# Sequence changes in a minibinder against a Methylobacteriaceae exonuclease domain-containing protein

The target is an exonuclease domain-containing protein from Methylobacteriaceae, possibly a single domain of it.

Target sequence: MFAAFDTETTGTPAPGLPLRHPRQPRVVEIGCVLYRPDGEVVDTFRSFLRPDGFTIPMEMRDLHGITVSAARRQGIPAAEAFGRLRAFLAGAGRIAIHFVPFDATMVAIEIAFGSPDPFGPGREFACTSAAAGAAVRGGGHLALDEACAGLLGRPPRRHHRALPDALDAMDLSLALERSGHLRTFDPERP

Starting binder sequence: MSKKYPPSITFTKEGNIYTFRVRGSGGEEEVIPLDDKDMDIDDPEEVKEILSDAKTQAERILEYWQ

Backbone model:
Amino acid sequence: MFAAFDTETTGTPAPGLPLRHPRQPRVVEIGCVLYRPDGEVVDTFRSFLRPDGFTIPMEMRDLHGITVSAARRQGIPAAEAFGRLRAFLAGAGRIAIHFVPFDATMVAIEIAFGSPDPFGPGREFACTSAAAGAAVRGGGHLALDEACAGLLGRPPRRHHRALPDALDAMDLSLALERSGHLRTFDPERP
Amino acid sequence: MSKKYPPSITFTKEGNIYTFRVRGSGGEEEVIPLDDKDMDIDDPEEVKEILSDAKTQAERILEYWQ
Repeated sequence: MFAAFDTETTGTPAPGLPLRHPRQPRVVEIGCVLYRPDGEVVDTFRSFLRPDGFTIPMEMRDLHGITVSAARRQGIPAAEAFGRLRAFLAGAGRIAIHFVPFDATMVAIEIAFGSPDPFGPGREFACTSAAAGAAVRGGGHLALDEACAGLLGRPPRRHHRALPDALDAMDLSLALERSGHLRTFDPERP
Repeated sequence: MSKKYPPSITFTKEGNIYTFRVRGSGGEEEVIPLDDKDMDIDDPEEVKEILSDAKTQAERILEYWQ
């Protein structure tokens, strides 16, 4: 069983600050798909996370379309959302993410603010951004829209929303594996 | 540069823009703006709750600077 995962946030991590810092960005939407190695989708998970003591900057709202009003009305507490995500991911041996460093740091920030670790041990990760960069340009990272165009022949489903972007990461991961460009890693075994 | 200001959080409303301005005693500044795309201005309880979160964010930033 495989999964793909994506987040939408209030910004980009601040590398010079502690993870639990009031100026760090926060997660406002998560999206995840559970699928078989042959590409059959088994389940999907999507949630807004309710802002608590912060707001969504205008430039981020304009990027992903998530208003602080929508996140408050439809969201659940971050710790509850991450607890549900942990249960959802329990059977997945691989997690595909388009640009792992971003989402891994966002998860670390939420853990520092008190959410449970949604991944746990014994998982391998695949960075579809890096694998797409290798496949299309011989290296580097490729943005989601560039990767979808180059490897799938289409635009993203709905770029800058968590579940649609996770589904695109799934499609990219399957295509990259078929072409021999997908690389997996286990953060417990660097 | 010597400290020139008492620390403060100020709130302004200019048309459809609600702004918290945070000023640290060392001259640090942060601005947290919100507009009518962020909230339903016809729902006063929602506006109050969202502005409370913005104020909390401002207070935590100021606390960090002090």

All structures and binding effects described here come from computation, not from measurement.

## 1. I50T

I50T underperforms the starting design in silico. Ile50, in the binder's helix, rests against target Val68, Ser69 and Arg72. The smaller threonine trades that packing for a hydrogen bond to Arg72, and the binder also loses its Asp38 backbone bond to target Ser69 and its Asp43 salt bridge to target Arg73. The new bond apparently does not repay these losses, and the starting sequence remains the working design.

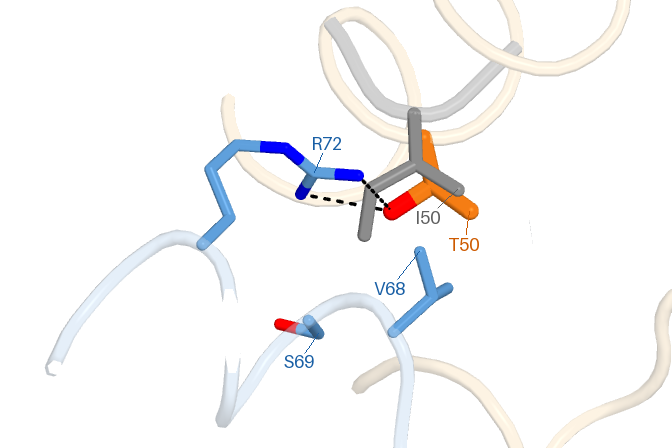
I50T is shown with the old side chain in gray, the new one in orange, and target Val68, Ser69 and Arg72 in blue. Each close-up shows one of several predicted models, with close polar atoms joined by dashes; the text counts only contacts that most of the models share.

## 2. K37P + A54Y

With K37P + A54Y, computed binding goes down sharply. Binder loop residue Lys37 lies against target Arg61 despite their like charges, and helix residue Ala54 only grazes target Thr55. The variant cannot be placed reliably on the target. Proline may distort the loop, or tyrosine may be too bulky, but the effects cannot be separated.

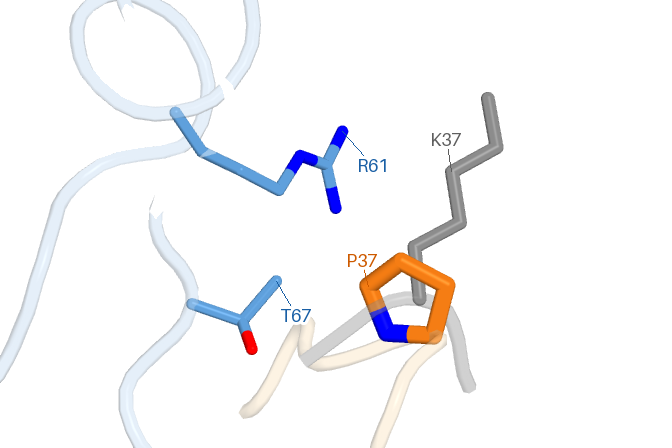
K37P is shown with target Arg61 and Thr67.

## 3. E49D + R60Q

E49D + R60Q leaves predicted binding about the same and is not kept. In the binder's helix, the shorter Asp49 preserves the salt bridge to target Arg72 and adds packing against it. Gln60 meets target Pro22 as Arg60 does, which suggests that this contact needs no positive charge.

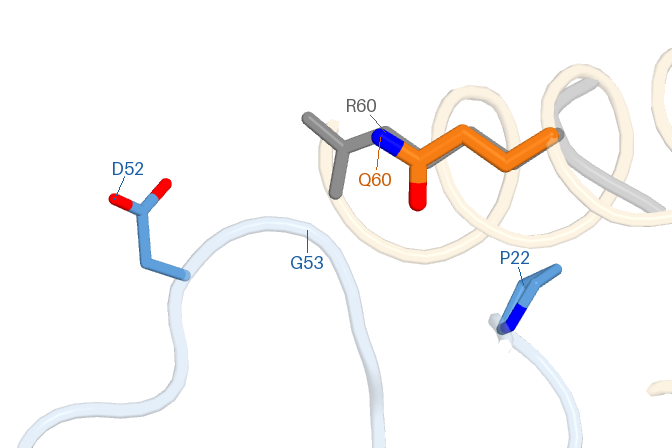
R60Q appears beside target Pro22, Asp52 and Gly53.

## 4. D35G + E49D

D35G + E49D is predicted to bind more tightly and becomes the working design. Binder Asp49 again lies against target Arg72 and pairs with its charge. In the binder's loop, Gly35 gives up the aspartate's contact with target Met58 and salt bridge to target Arg61, and binder Pro33 also leaves Met58. These losses do not explain a gain. Glycine may relax the loop, although neither change is tested alone.

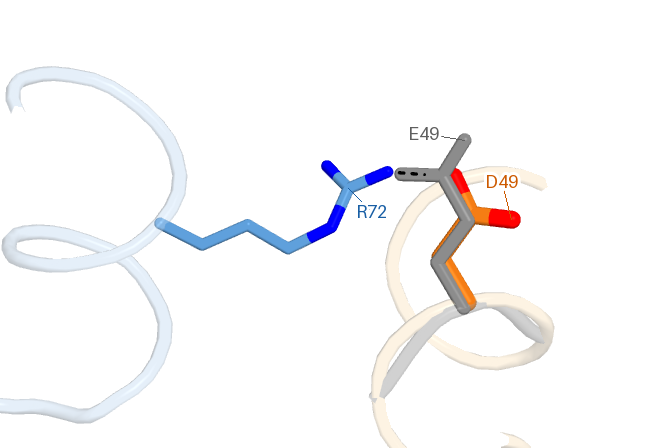
E49D is drawn with target Arg72.

## 5. K37D + Q57L

K37D + Q57L is expected to reduce affinity greatly. In the working design, helix residue Gln57 contacts target Phe54 and hydrogen-bonds to target Gly53 and Thr55, and a leucine side chain cannot form hydrogen bonds. Aspartate at binder position 37 might seem a better neighbor than lysine for target Arg61, yet no dependable complex emerges, so the responsible change is unclear.

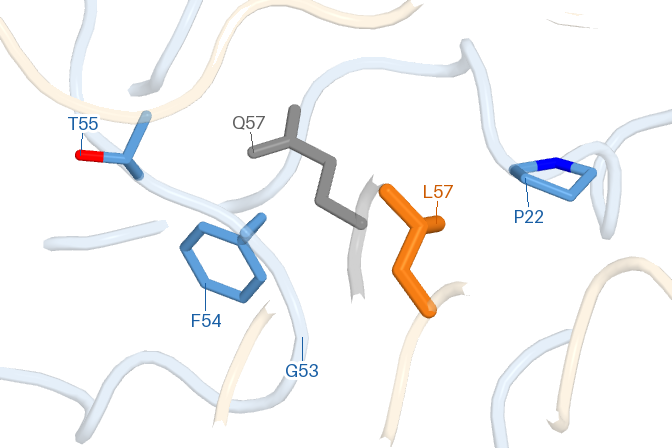
Q57L is shown among target Pro22, Gly53, Phe54 and Thr55.

## 6. I50T + R60G

I50T + R60G underperforms the working design by a wide margin in silico. Binder Thr50 again exchanges packing against target Val68 and Ser69 for a hydrogen bond to Arg72, while Gly60 retains only a trace of contact with target Pro22. The salt bridges from binder Asp43 to target Arg73 and from binder Asp49 to target Arg72 also disappear, probably adding to the cost.

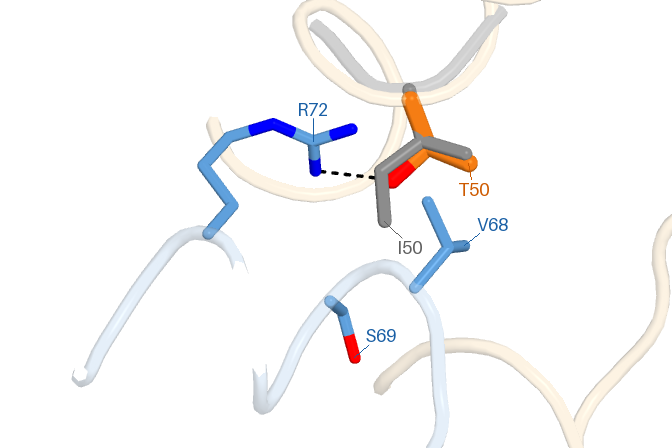
I50T appears with target Val68, Ser69 and Arg72.

## 7. S2K + I50T + D53E + R60G

Computed binding goes up with S2K + I50T + D53E + R60G, and all four changes enter the working design. The binder shifts on the target. Its Glu53 keeps the aspartate's hydrogen bond to the target Gly53 backbone, escapes the like charge of target Asp52, lies against target Pro51 and Arg72, and forms a salt bridge with the latter. Binder Thr50 now meets target Thr55, binder Asp49 bonds to target Ser69, and binder Lys37 gains a backbone bond to target Met58, while some loop contacts with target Arg61 are lost.

Only S2K and D53E distinguish this variant from variant 6. Since binder Lys2, like Gly60, has no lasting target contact, the longer reach of Glu53 is the likeliest explanation.

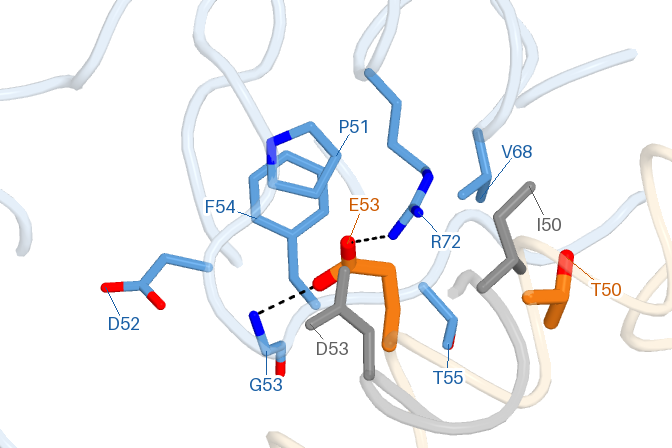
D53E and I50T are shown with target residues including Pro51, Asp52, Gly53, Thr55 and Arg72.

## 8. T50N

T50N is predicted to bind far more weakly. Binder Asn50 contacts target Val68 instead of Thr55, and binder Glu30 gains packing against target Arg23. Asparagine is more polar than threonine or isoleucine and lacks their branching near the backbone, which may suit this site poorly. The contacts alone do not account for so large a drop.

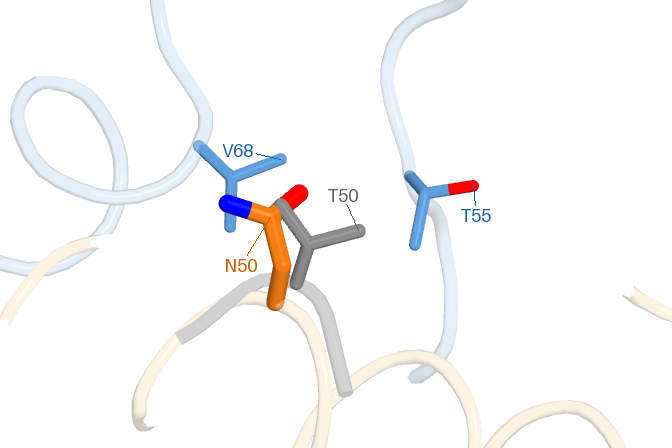
T50N is drawn with target Thr55 and Val68.

## 9. D40E + E45I + D49M + Y64S

A large fall in computed binding follows D40E + E45I + D49M + Y64S. No reliable bound arrangement is found. Methionine cannot reproduce the polar bonds of binder Asp49 with target Ser69 and Arg72, and serine lacks the ring that binder Tyr64 sets against target His21 and Pro22. Either loss could matter, as could the changes at the more peripheral binder Asp40 and Glu45.

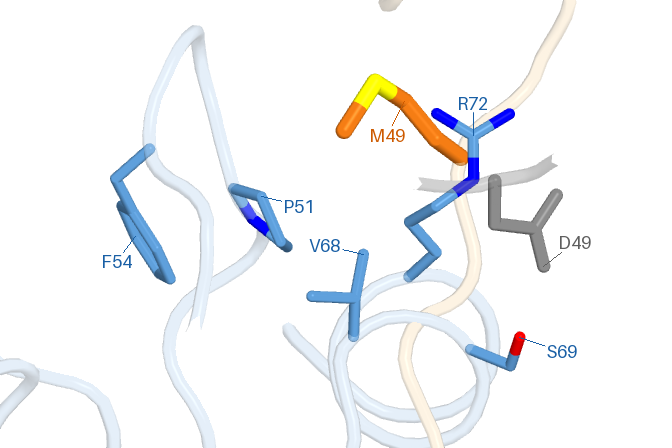
D49M, with the variant overlaid on the earlier design's pose, is shown near target Val68, Ser69 and Arg72.

## 10. M39S + D40L + A54L + Y64F

M39S + D40L + A54L + Y64F strongly underperforms in silico, and its position on the target is uncertain. In the working design, Met39 and Asp40 only brush target Met58, and Ala54 does the same at target Thr55. Phenylalanine retains the ring of binder Tyr64, so the old contacts explain little. Crowding at binder position 54 would fit both this result and variant 2, but neither isolates it.

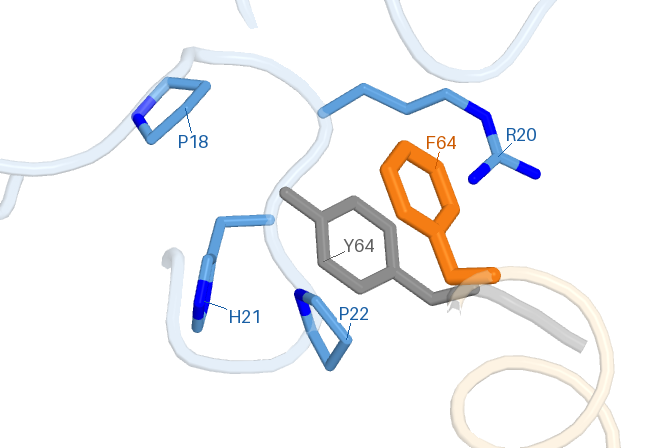
Y64F, superimposed on the earlier design's pose, appears with target Pro18, Arg20, His21 and Pro22.

## 11. E53I

E53I is expected to reduce affinity substantially. Binder Ile53 touches target Val68 and Arg72, but the salt bridge to Arg72 and the hydrogen bond to target Gly53 are gone. The binder shifts, recovering loop contacts with target Arg61 while losing the bonds from its Lys37 to target Met58 and its Asp49 to target Ser69. Nonpolar contact seems unable to replace the glutamate's polar anchoring.

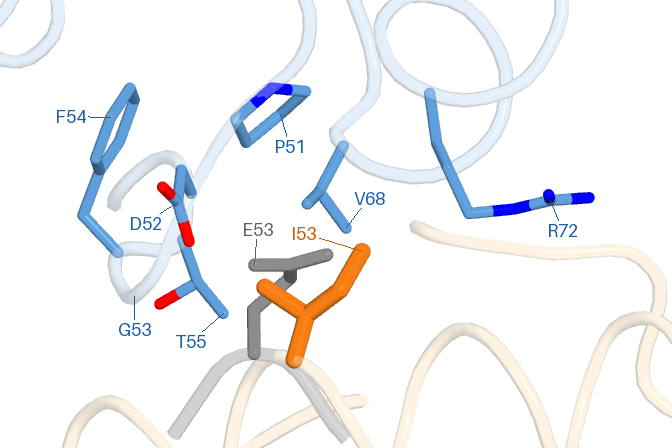
E53I is shown with target residues including Pro51, Gly53, Val68 and Arg72.

## 12. E53S

Computed binding also drops steeply with E53S. The variant has no trustworthy bound structure. Serine is polar but uncharged, and probably too short to link target Gly53 and Arg72 as binder Glu53 does. Together with the aspartate and isoleucine results, this suggests that the position needs both length and negative charge.

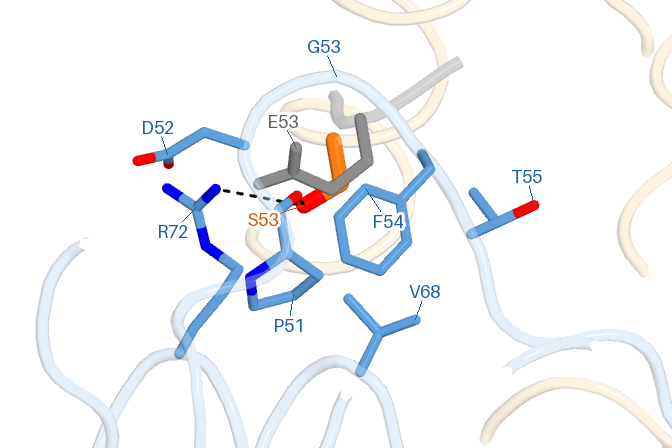
E53S appears with target residues including Pro51, Gly53 and Arg72.

## 13. Q57L

Q57L outperforms the working design in silico and is carried forward. By this stage binder Gln57 merely rests against target Gly53, without its earlier hydrogen bonds. Leucine keeps that contact and also reaches the ring of target Pro22, a suitable partner for a nonpolar side chain. The contrast with variant 5 may reflect the absence of K37D, or a shifted pose in which glutamine has no target hydrogen bonds to lose.

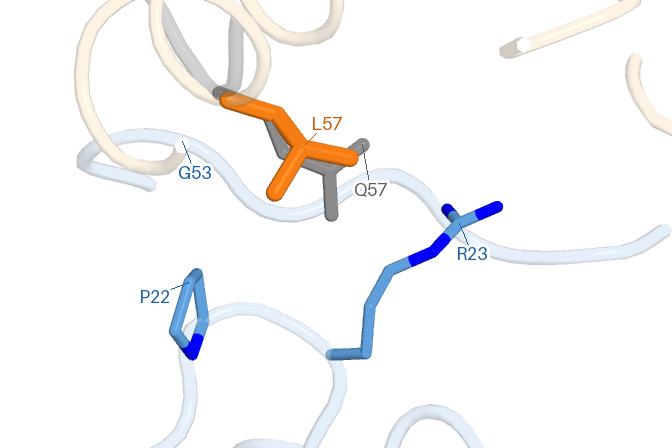
Q57L is drawn with target Pro22, Arg23 and Gly53.

## 14. E46Q + Y64V

E46Q + Y64V is predicted to bind much more weakly, and no convincing complex is obtained. In the working design, helix residue Glu46 lies against target Thr67 and Val68 and hydrogen-bonds to the Val68 and Ser69 backbone and the Ser69 side chain. Neutral glutamine may accept these bonds less well, while valine offers less surface than binder Tyr64 to target His21 and Pro22.

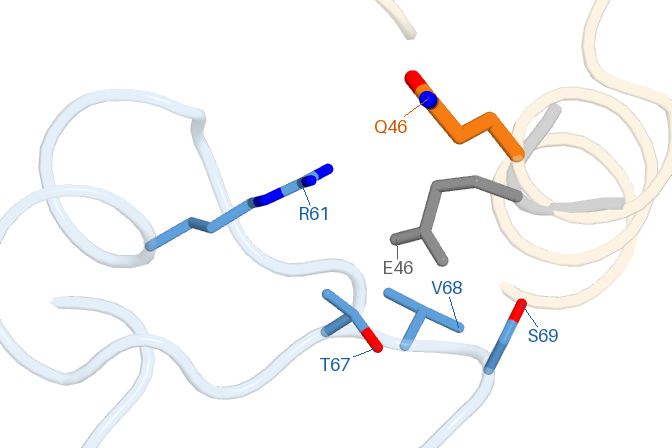
E46Q, placed on the earlier design's pose, is shown with target Arg61, Thr67, Val68 and Ser69.

## 15. E46H + D49Q + L57Y + Y64V

For E46H + D49Q + L57Y + Y64V, computed binding goes down markedly. The changes remove the binder carboxylates that engage target Ser69 and alter the side chains at 57 and 64 that meet target Pro22. Both ends of the helix's contact face are plausibly disturbed, but the bound geometry is unresolved and no single change can be blamed.

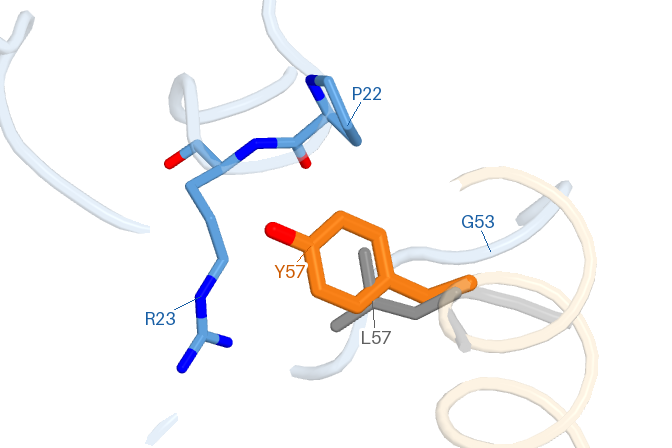
L57Y, overlaid on the earlier design's pose, appears with target Pro22, Arg23 and Gly53.

## 16. E46Q + S52Q + G60F + I61Q

A large loss of affinity is expected from E46Q + S52Q + G60F + I61Q. The variant has no well-defined placement. Binder Ile61, which contacts target Pro22, becomes polar, and the marginally contacting binder Ser52 and Gly60 become larger. Replacement of binder Glu46 is shared with variants 14 and 15, which implicates that residue without isolating it.

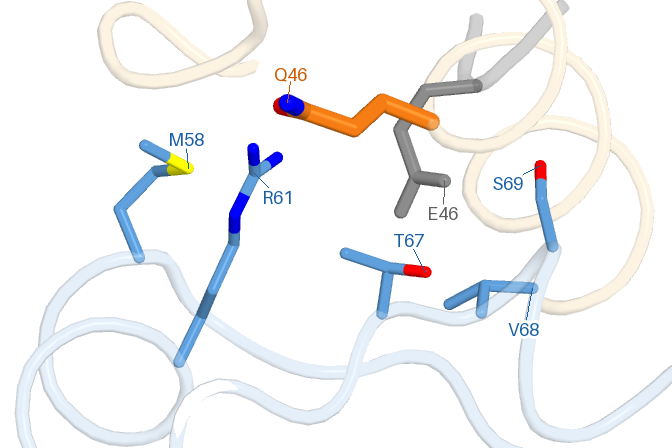
E46Q, superimposed on the earlier design's pose, is drawn with target Met58, Arg61, Thr67, Val68 and Ser69.

## 17. D49E

D49E underperforms in silico and is not kept. Binder Glu49 makes the same kinds of contact with target Ser69 and Arg72 as aspartate. Elsewhere, binder Asp40 loses a salt bridge to target Arg61, and binder Glu46 loses contact with target Thr67 and its bond to the Val68 backbone. In this pose, the longer side chain may keep its partners at the expense of nearby interactions.

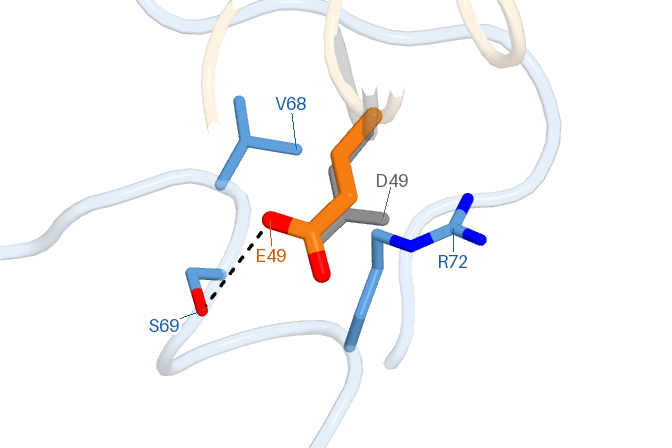
D49E is shown with target Val68, Ser69 and Arg72.

## The final design and what the target favors

The best design is variant 13, which carries S2K + D35G + E49D + I50T + D53E + Q57L + R60G. It is predicted to bind far more tightly than the start, with a confidently modelled interface.

Final binder sequence: MKKKYPPSITFTKEGNIYTFRVRGSGGEEEVIPLGDKDMDIDDPEEVKDTLSEAKTLAEGILEYWQ

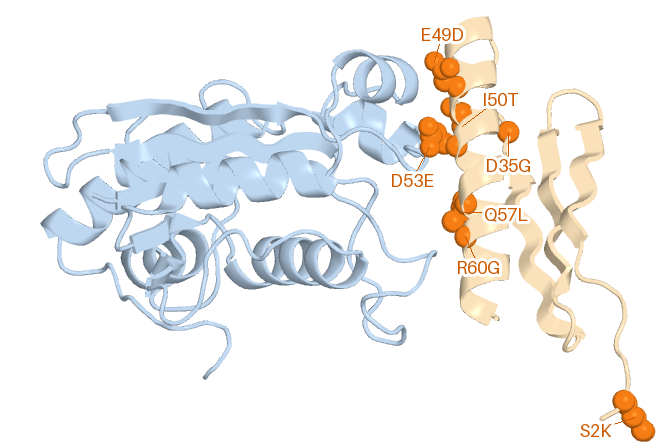
The final complex is shown with the target in pale blue, the binder in pale orange, and side chains that differ from the start as orange spheres.

The predictions favor a binder helix that is acidic at one end and nonpolar at the other. Binder Glu53 has the strongest support, linking target Arg72 to the Gly53 backbone. The shorter aspartate is preferred at binder position 49, against target Ser69 and Arg72. Binder Glu46 engages target Thr67 to Ser69, although it is never changed alone. Binder Thr50 fits against target Thr55, but is favored only in designs that also have Glu53.

Farther along, binder Leu57, Ile61 and Tyr64 supply aliphatic and aromatic surface around target Pro22, while binder Thr56 meets target Gly53. Outside the helix, binder Glu30 and Asp40 pair with target Arg23 and Arg61, respectively, and the binder's Lys37 backbone bonds to target Met58.

The predictions disfavor isoleucine or serine at binder position 53, asparagine at 50 and, in the final pose, glutamate at 49. Less directly, the combined changes caution against removing the charge at 46 or 49, enlarging Ala54, or shrinking Tyr64.